# Substitutions in a minibinder against a bacterial TIGR04255 family protein

Target sequence: MSEREGVLARAPLIYALSVIRFAPILKLPKLIPDIQHTIRQSLPGFFQMVKGVPPGVMHSGEPNSWAFLNRDADYACVLAMDHMILQSTNYLHFDNHLALFRECIEALVGQAGALDITAIGMRYVDKIEPAEGETLADYLPEAMLPLKCDELAAHGKVPKEQLGISTTTYHLDPEYLHIRCWRQTGMWIPEDLVEPAMVFEIAKQSRNSSKHGAPLQGAFVPVSENGALLDTDAHWPLQLAERLGTEEICTRLDGLHKTANFAFRTVAKDHAFEVWGKAK

Starting binder sequence: GDEELERLYRDMRRRYRRFMRHYMPDEEVERQVREVLRRLERLARRNPYYRRQIEQAIEYARDFLDDGEFRQAFVYLYYVLKYLYEDMEERRRQ

Predicted complex (target, then binder):
Amino acid sequence: MSEREGVLARAPLIYALSVIRFAPILKLPKLIPDIQHTIRQSLPGFFQMVKGVPPGVMHSGEPNSWAFLNRDADYACVLAMDHMILQSTNYLHFDNHLALFRECIEALVGQAGALDITAIGMRYVDKIEPAEGETLADYLPEAMLPLKCDELAAHGKVPKEQLGISTTTYHLDPEYLHIRCWRQTGMWIPEDLVEPAMVFEIAKQSRNSSKHGAPLQGAFVPVSENGALLDTDAHWPLQLAERLGTEEICTRLDGLHKTANFAFRTVAKDHAFEVWGKAK
Amino acid sequence: GDEELERLYRDMRRRYRRFMRHYMPDEEVERQVREVLRRLERLARRNPYYRRQIEQAIEYARDFLDDGEFRQAFVYLYYVLKYLYEDMEERRRQ
């Protein structure tokens, strides 16, 4: 399969996330300094969190979640006692993403030993914004779109769509694939991704927001009235934890990426690729 | 007190659900953030147990407002109220 389909000149991708979940590592806080020392060349930004506690508010808890960011604050690794995430608002290509996540995984494994994995996942959020004269039907199959509002006329008025969600889950043994289309004006990211994505805003605020100029874009730019979010979520859950090394984890991530990418290419219509593939 | 915190959280949760499900222009987001902040200021005066945490949250949220980052402030305040409410519920159950 050609790699050209994973790199589009006008890619609609606004957010990408990879995750590994594992049996809790209770000693993780003691390992953080050495983990940070290993990955700081690639991800020099750093701060500590207490899960569920907003920044800036006093609390009695010890840190239990750690964020590592690149210089541009558009990649973030988040490490907690039972999972590690690599997320990005400026994803370009899977190979680069995987290389960075491998580095993070190796840093963790180097300190904690082999991981007892409970799940692995890849998730992509694409923002689809039809140009003037276009509709979502030019980009997505009608099966993922509502009935046209004029076909639902009632009492002499044409209804206006407030919220439309299409979701399908496919079992691809051993993987699961969720394809969701969120047709909701003003949505900027699926709700369950808001908390992870706030890491980017926290990082920006710690750099003194008055000196940063424009705020970070992408993750908080809402979809327009005629747009949608396409959410492609491939994961491999395990009923029982399995001890996996870095190479096997990365092989599974590659498989999940291919599953999600194939789904994206299958769902998006030819017109979408004509638009997204145009030279800048 | 505690009843006021619960009412404010439930109101903020409703606002957050609308925010996530319906387009809200920047002007409206700013208006709601400032309204929630005023209610948080009143709550701080009437809930000594959470006063310091509420005052810290207001200061943190103002940094977002000063930079025109109203959507970030909105989300932050939801998570603050969620956290305070859940802490209050845990305290009640002990």

The 94-residue helical binder initially met the TIGR04255 family protein in two main areas. Its helices 3 and 4 lay against the target's Val53–Met58 loop and reached target Val194, Glu201, Lys204 and Gln205. The end of binder helix 1 and the following loop met target Gln162, Gln184, Thr185, Trp188 and Glu191.

All structures and outcomes here are computed predictions, not laboratory measurements. Each variant was compared with the parent sequence, meaning the best design up to that point.

## Variant 1: Gln56→Met

Predicted binding was weaker with Gln56→Met in helix 3. The glutamine had rested against target Val57 and Met58 and hydrogen-bonded to the Met58 backbone. Methionine still touched this loop, but its side chain could not supply that bond, which probably outweighed the contacts gained elsewhere. The substitution was dropped.

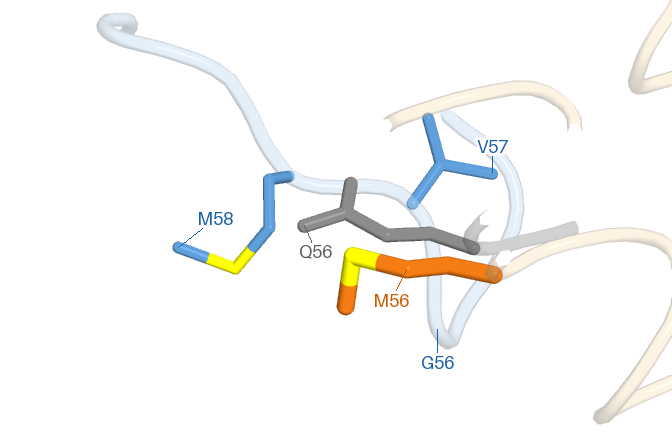
Gln56→Met, with the old side chain in gray, the new one in orange, and target Gly56, Val57 and Met58 in blue. The close-ups each come from a single predicted structure, whose polar contacts are dashed; the text goes by what most predictions agree on, which may be fewer bonds.

## Variant 2: Phe19→Ile

The modelled interface deteriorated with Phe19→Ile in helix 1, so phenylalanine stayed. Its ring had lain against target Trp188, a pairing that the shorter, branched isoleucine may reproduce poorly. The variant could not be placed reliably, leaving its own contacts unknown.

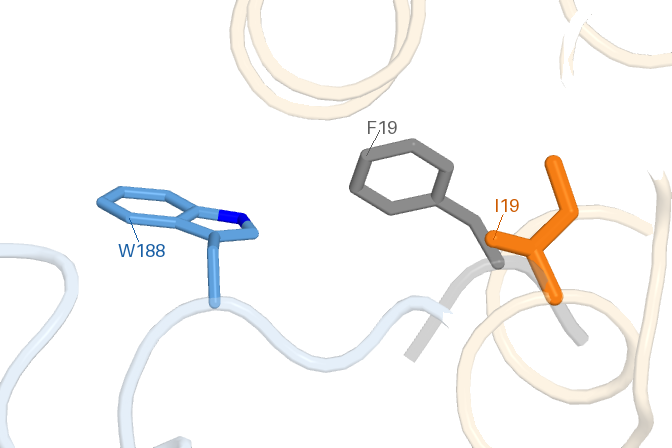
Phe19→Ile beside target Trp188.

## Variant 3: Phe19→Leu, Tyr79→Thr and Val80→Ile

Combining Phe19→Leu in helix 1 with Tyr79→Thr and Val80→Ile in helix 4 made predicted binding far weaker. The original residues had contacted target Trp188, Val194 and Pro54, respectively, and no dependable arrangement emerged for their replacements. Removing two aromatic rings may have left gaps, but the effects could not be separated. All three substitutions were discarded.

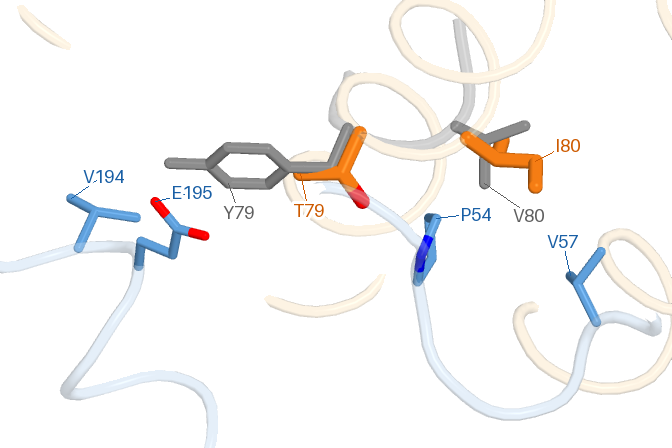
Tyr79→Thr and Val80→Ile with target Pro54, Val57, Val194 and Glu195.

## Variant 4: Tyr60→Leu, Asp67→His and Val80→Leu

With Tyr60→Leu and Asp67→His in helix 3 and Val80→Leu in helix 4, the design was predicted to bind worse. Position 60 traded target Pro55 and Gly56 for Ile202, position 80 moved from target Pro54 to Val57, and His67 only grazed target Asn208. Binder Tyr76 also lost its packing and hydrogen bond with target Pro55. A looser hold on the prolines was a plausible collective cause, and the parent sequence stood.

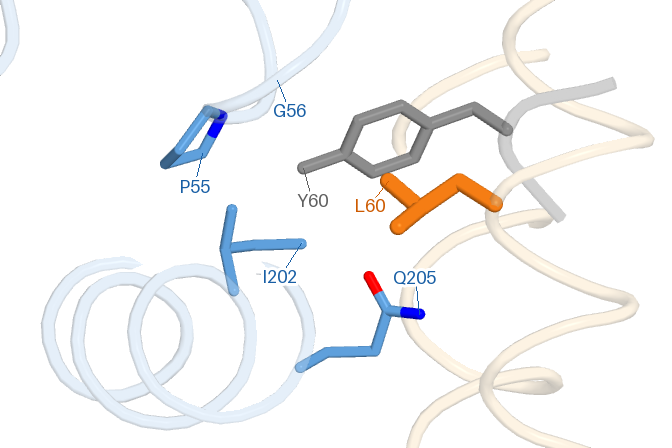
Tyr60→Leu among target Pro55, Gly56, Ile202 and Gln205.

## Variant 5: Tyr16→Asn, Tyr23→Phe and Asp67→Ile

Tyr16→Asn, Tyr23→Phe and Asp67→Ile together caused a large deterioration in the modelled interface and were not kept. Tyr16 in helix 1 had brushed target Glu191 and Val194, while Asp67 in helix 3 had no consistent partner. Loop residue Tyr23 had touched target Thr185 and shared a backbone hydrogen bond with it, which phenylalanine could in principle retain. With the variant's placement uncertain, the contacts did not explain so large a loss.

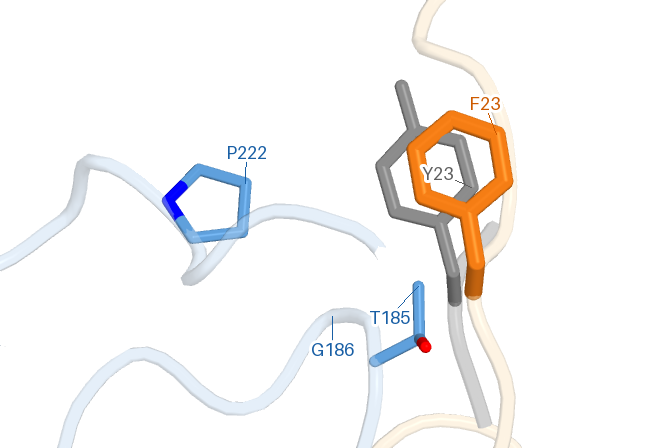
Tyr23→Phe, with the variant overlaid on the parent's pose, near target Thr185, Gly186 and Pro222.

## Variant 6: Tyr60→Phe

Tyr60→Phe in helix 3 left predicted binding essentially unchanged. Phenylalanine preserved the contacts with target Pro55 and Gly56 but lost Gln205, suggesting that the hydroxyl added little in this pose. Tyrosine was retained.

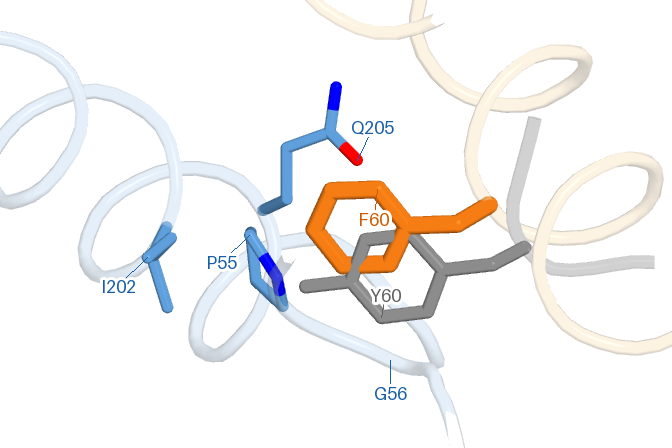
Tyr60→Phe with target Pro55, Gly56, Ile202 and Gln205.

## Variant 7: Phe19→Trp, Arg52→Phe and Tyr76→Arg

The variant carrying Phe19→Trp, Arg52→Phe and Tyr76→Arg was predicted to bind far worse and was set aside. In the parent, Phe19 met target Trp188, and Arg52 in helix 3 met target Met58. Tyr76 in helix 4 covered target Pro54 and Pro55 and hydrogen-bonded to the Pro55 backbone. Aromatic faces suit proline rings, so a flexible, charged arginine may have fitted poorly. However, there was no trustworthy pose to inspect, and either of the other substitutions could have contributed.

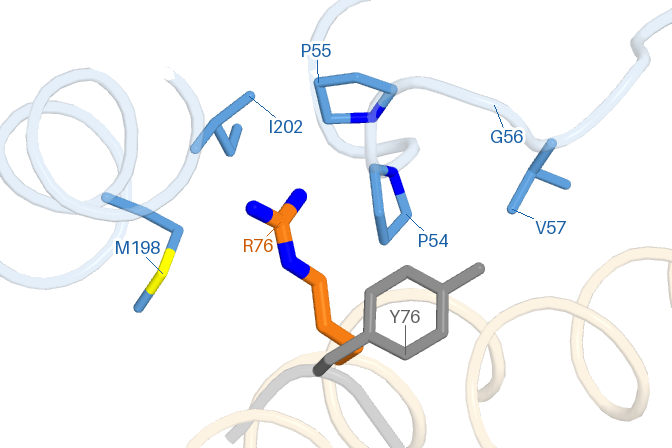
Tyr76→Arg near target Pro54, Pro55, Val57, Met198 and Ile202.

## Variant 8: His22→Arg

The modelled interface was about as good with His22→Arg, in the loop after helix 1, as without it. Histidine had leaned on target Gln162, whereas arginine only skimmed target Gln184. The original contact seemed to contribute little in this arrangement, and the parent sequence remained.

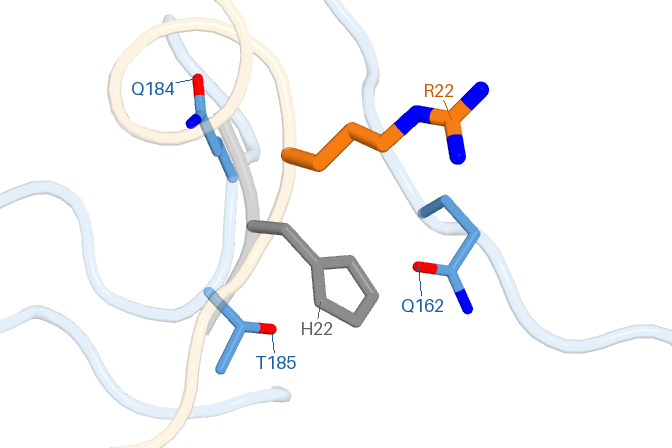
His22→Arg beside target Gln162, Gln184 and Thr185.

## Variant 9: Gln72→Tyr

Gln72→Tyr in helix 4 strengthened predicted binding. Glutamine had simply rested against target Glu201. Tyrosine kept that contact, added a hydrogen bond to Glu201 and reached target Trp188. A broad ring with a polar tip likely suited this mixed aromatic and acidic surface. This variant became the parent sequence.

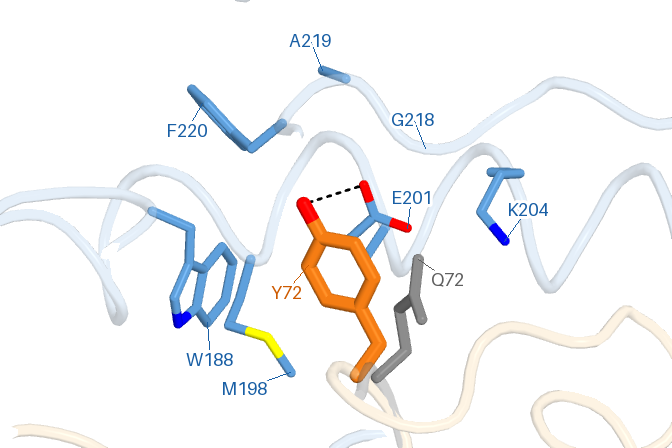
Gln72→Tyr among target Trp188, Met198, Glu201, Lys204 and Phe220.

## Variant 10: Val75→Leu

After Val75→Leu in helix 4, the modelled interface deteriorated. Valine had contacted target Trp188, and leucine extended to Val194 and Met198 as well. Binder Tyr16 gained a hydrogen bond to target Glu191, but binder Phe19 lost Trp188. The added bulk may have disturbed neighboring packing by more than its new contacts repaid. Leucine was not carried forward.

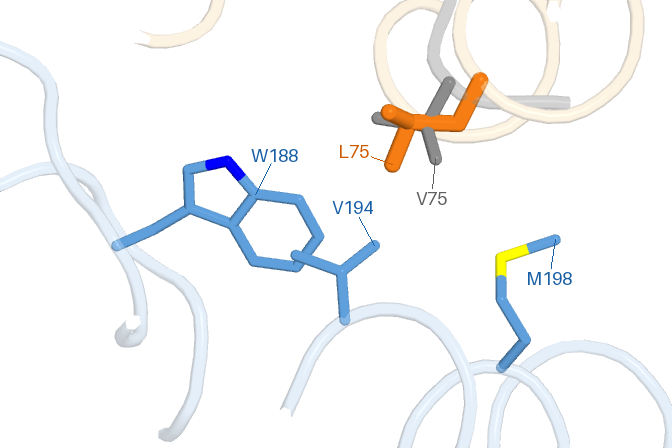
Val75→Leu with target Trp188, Val194 and Met198.

## Variant 11: Leu40→Met, Ala57→Gly and Val75→Ala

Predicted binding was stronger with Leu40→Met, Ala57→Gly and Val75→Ala, and all three entered the parent sequence. Before and after, position 40 in helix 2 had no persistent target contact, and position 57 in helix 3 only grazed target Val57. Ala75 gave up target Trp188 and lightly touched Val194 and Met198.

Elsewhere, binder Gln53, Arg71 and Tyr76 gained packing against target Met58, Trp188 and Met198, respectively, although the hydrogen bonds from binder Tyr23 to target Thr185 and from binder Tyr72 to target Glu201 disappeared. Smaller side chains may have let the helices settle more snugly, but no single substitution could be credited.

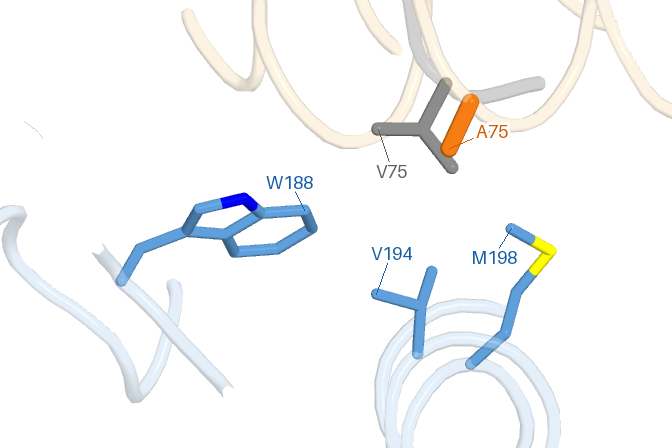
Val75→Ala with target Trp188, Val194 and Met198.

## Variant 12: Tyr72→Leu

The modelled interface improved with Tyr72→Leu in helix 4, which was carried forward. Tyrosine had contacted target Trp188, Met198 and Glu201. The binder now sat differently, with leucine nestled among target Phe200, Ala203, Gln217 and Phe220, a largely nonpolar patch that probably suited its compact hydrocarbon side chain.

In the move, binder Met20 exchanged target Glu191 for Met187, binder His22 met target Gln162, and binder Tyr60 hydrogen-bonded to target Glu201. Binder Phe19 and Arg21 lost their links to target Trp188 and Gln184, respectively. The gain may therefore have reflected the whole rearrangement.

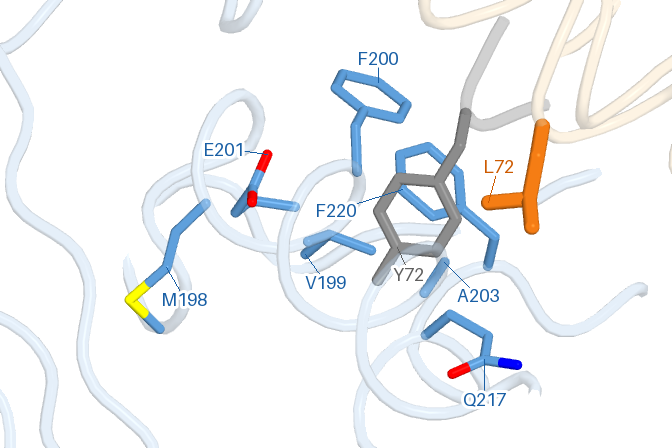
Tyr72→Leu among target Met198, Phe200, Glu201, Ala203, Gln217 and Phe220.

## Variant 13: Phe64→Met, Ala75→Val and Tyr76→Met

Phe64→Met in helix 3, together with Ala75→Val and Tyr76→Met in helix 4, gave much weaker predicted binding. All three parent residues had touched target Phe200, and Tyr76 also held target Pro54 and Pro55. Removing two rings while enlarging position 75 may have disrupted this cluster, though the variant's position was too uncertain to tell. The parent sequence was kept.

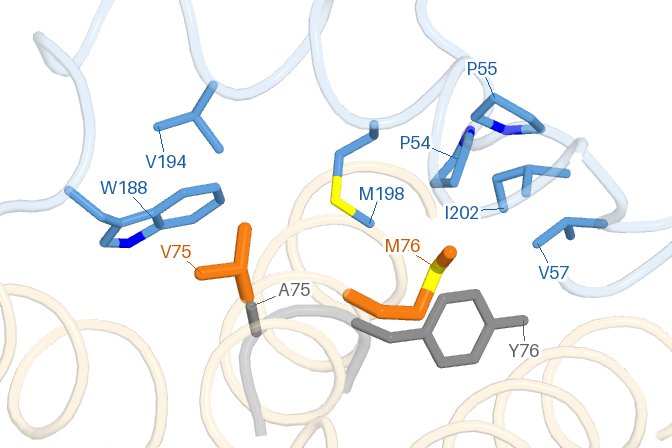
Tyr76→Met and Ala75→Val with target Pro54, Pro55, Trp188, Val194 and Met198.

## Variant 14: Tyr60→Val

With Tyr60→Val in helix 3, the design was predicted to bind far worse. Tyrosine had spanned target Pro55, Gly56 and Lys204, hydrogen-bonding to the side chain and backbone of Glu201, with a backbone hydrogen bond to Lys204 as well. Valine scarcely reached Pro55 and Gly56, and binder Asp63 lost its packing against target Lys204.

Since phenylalanine had been tolerated earlier, the ring's reach seemed important. The hydroxyl may also have mattered in the shifted pose, where it was not tested separately. Tyrosine stayed.

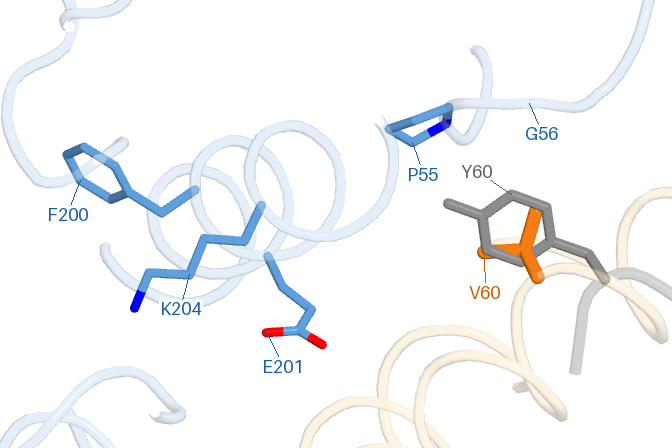
Tyr60→Val near target Pro55, Gly56, Phe200, Glu201 and Lys204.

## Variant 15: Tyr83→Leu

The modelled interface deteriorated sharply with Tyr83→Leu in helix 4, and the substitution was discarded. Leucine retained tyrosine's contacts with target Val53 and Pro54 but not Val57. The binder also moved, breaking the hydrogen bonds from its Tyr60 to the target's Glu201 side chain and to Lys204. The larger ring at position 83 may have helped set the orientation of the entire binder.

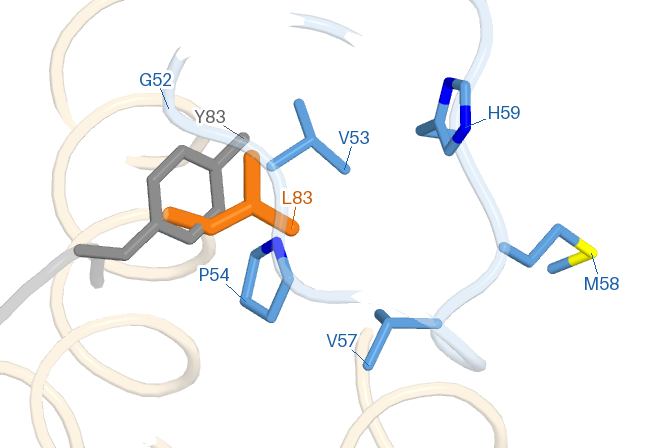
Tyr83→Leu beside target Val53, Pro54, Val57 and Met58.

## Variant 16: Asp63→Leu

Asp63→Leu in helix 3 weakened predicted binding. Aspartate had formed salt bridges with target Lys204 and Arg207. Leucine instead met target Gln205 as the binder shifted, and binder Met20 and His22 lost target Met187 and Gln162, respectively. The negative charge probably helped hold helix 3 against the basic patch, and aspartate was retained.

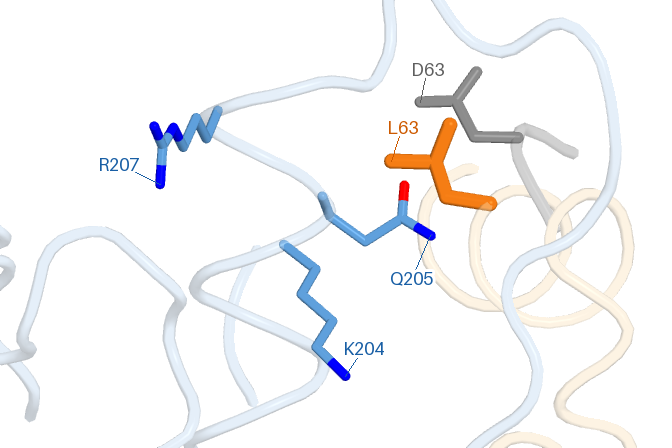
Asp63→Leu with target Lys204, Gln205 and Arg207.

## The final design

Variant 12 was the best overall and was predicted to bind far better than the starting design. Its net substitutions were Leu40→Met, Ala57→Gly, Gln72→Leu and Val75→Ala.

Final binder sequence: GDEELERLYRDMRRRYRRFMRHYMPDEEVERQVREVLRRMERLARRNPYYRRQIEQGIEYARDFLDDGEFRLAFAYLYYVLKYLYEDMEERRRQ

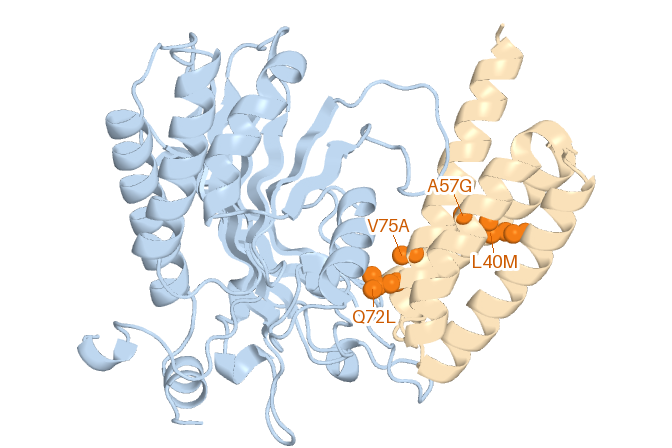
The final complex, with the target in pale blue, the binder in pale orange and the side chains that differ from the start as orange spheres.

## What this target wants from a binder

The predictions favored a hydrophobic center around target Phe200 and Phe220, with leucine at binder position 72 and Phe64, Ala75, Tyr76 and Tyr79 around it. A small residue appeared preferable at position 75, although alanine was introduced only alongside other substitutions.

Along the target's Val53–Met58 loop, they favored aromatic rings at binder positions 60 and 83 and a hydrogen-bonding glutamine at 56, with Tyr76 probably contributing too. Opposite target Lys204 and Arg207, they favored an acidic residue at binder position 63. In helix 1, phenylalanine at 19 fared better than isoleucine in the starting pose.

The changes to avoid, by these predictions, were replacing interface aromatics with smaller aliphatic residues, making position 56 or 63 nonpolar, and enlarging position 75 to leucine.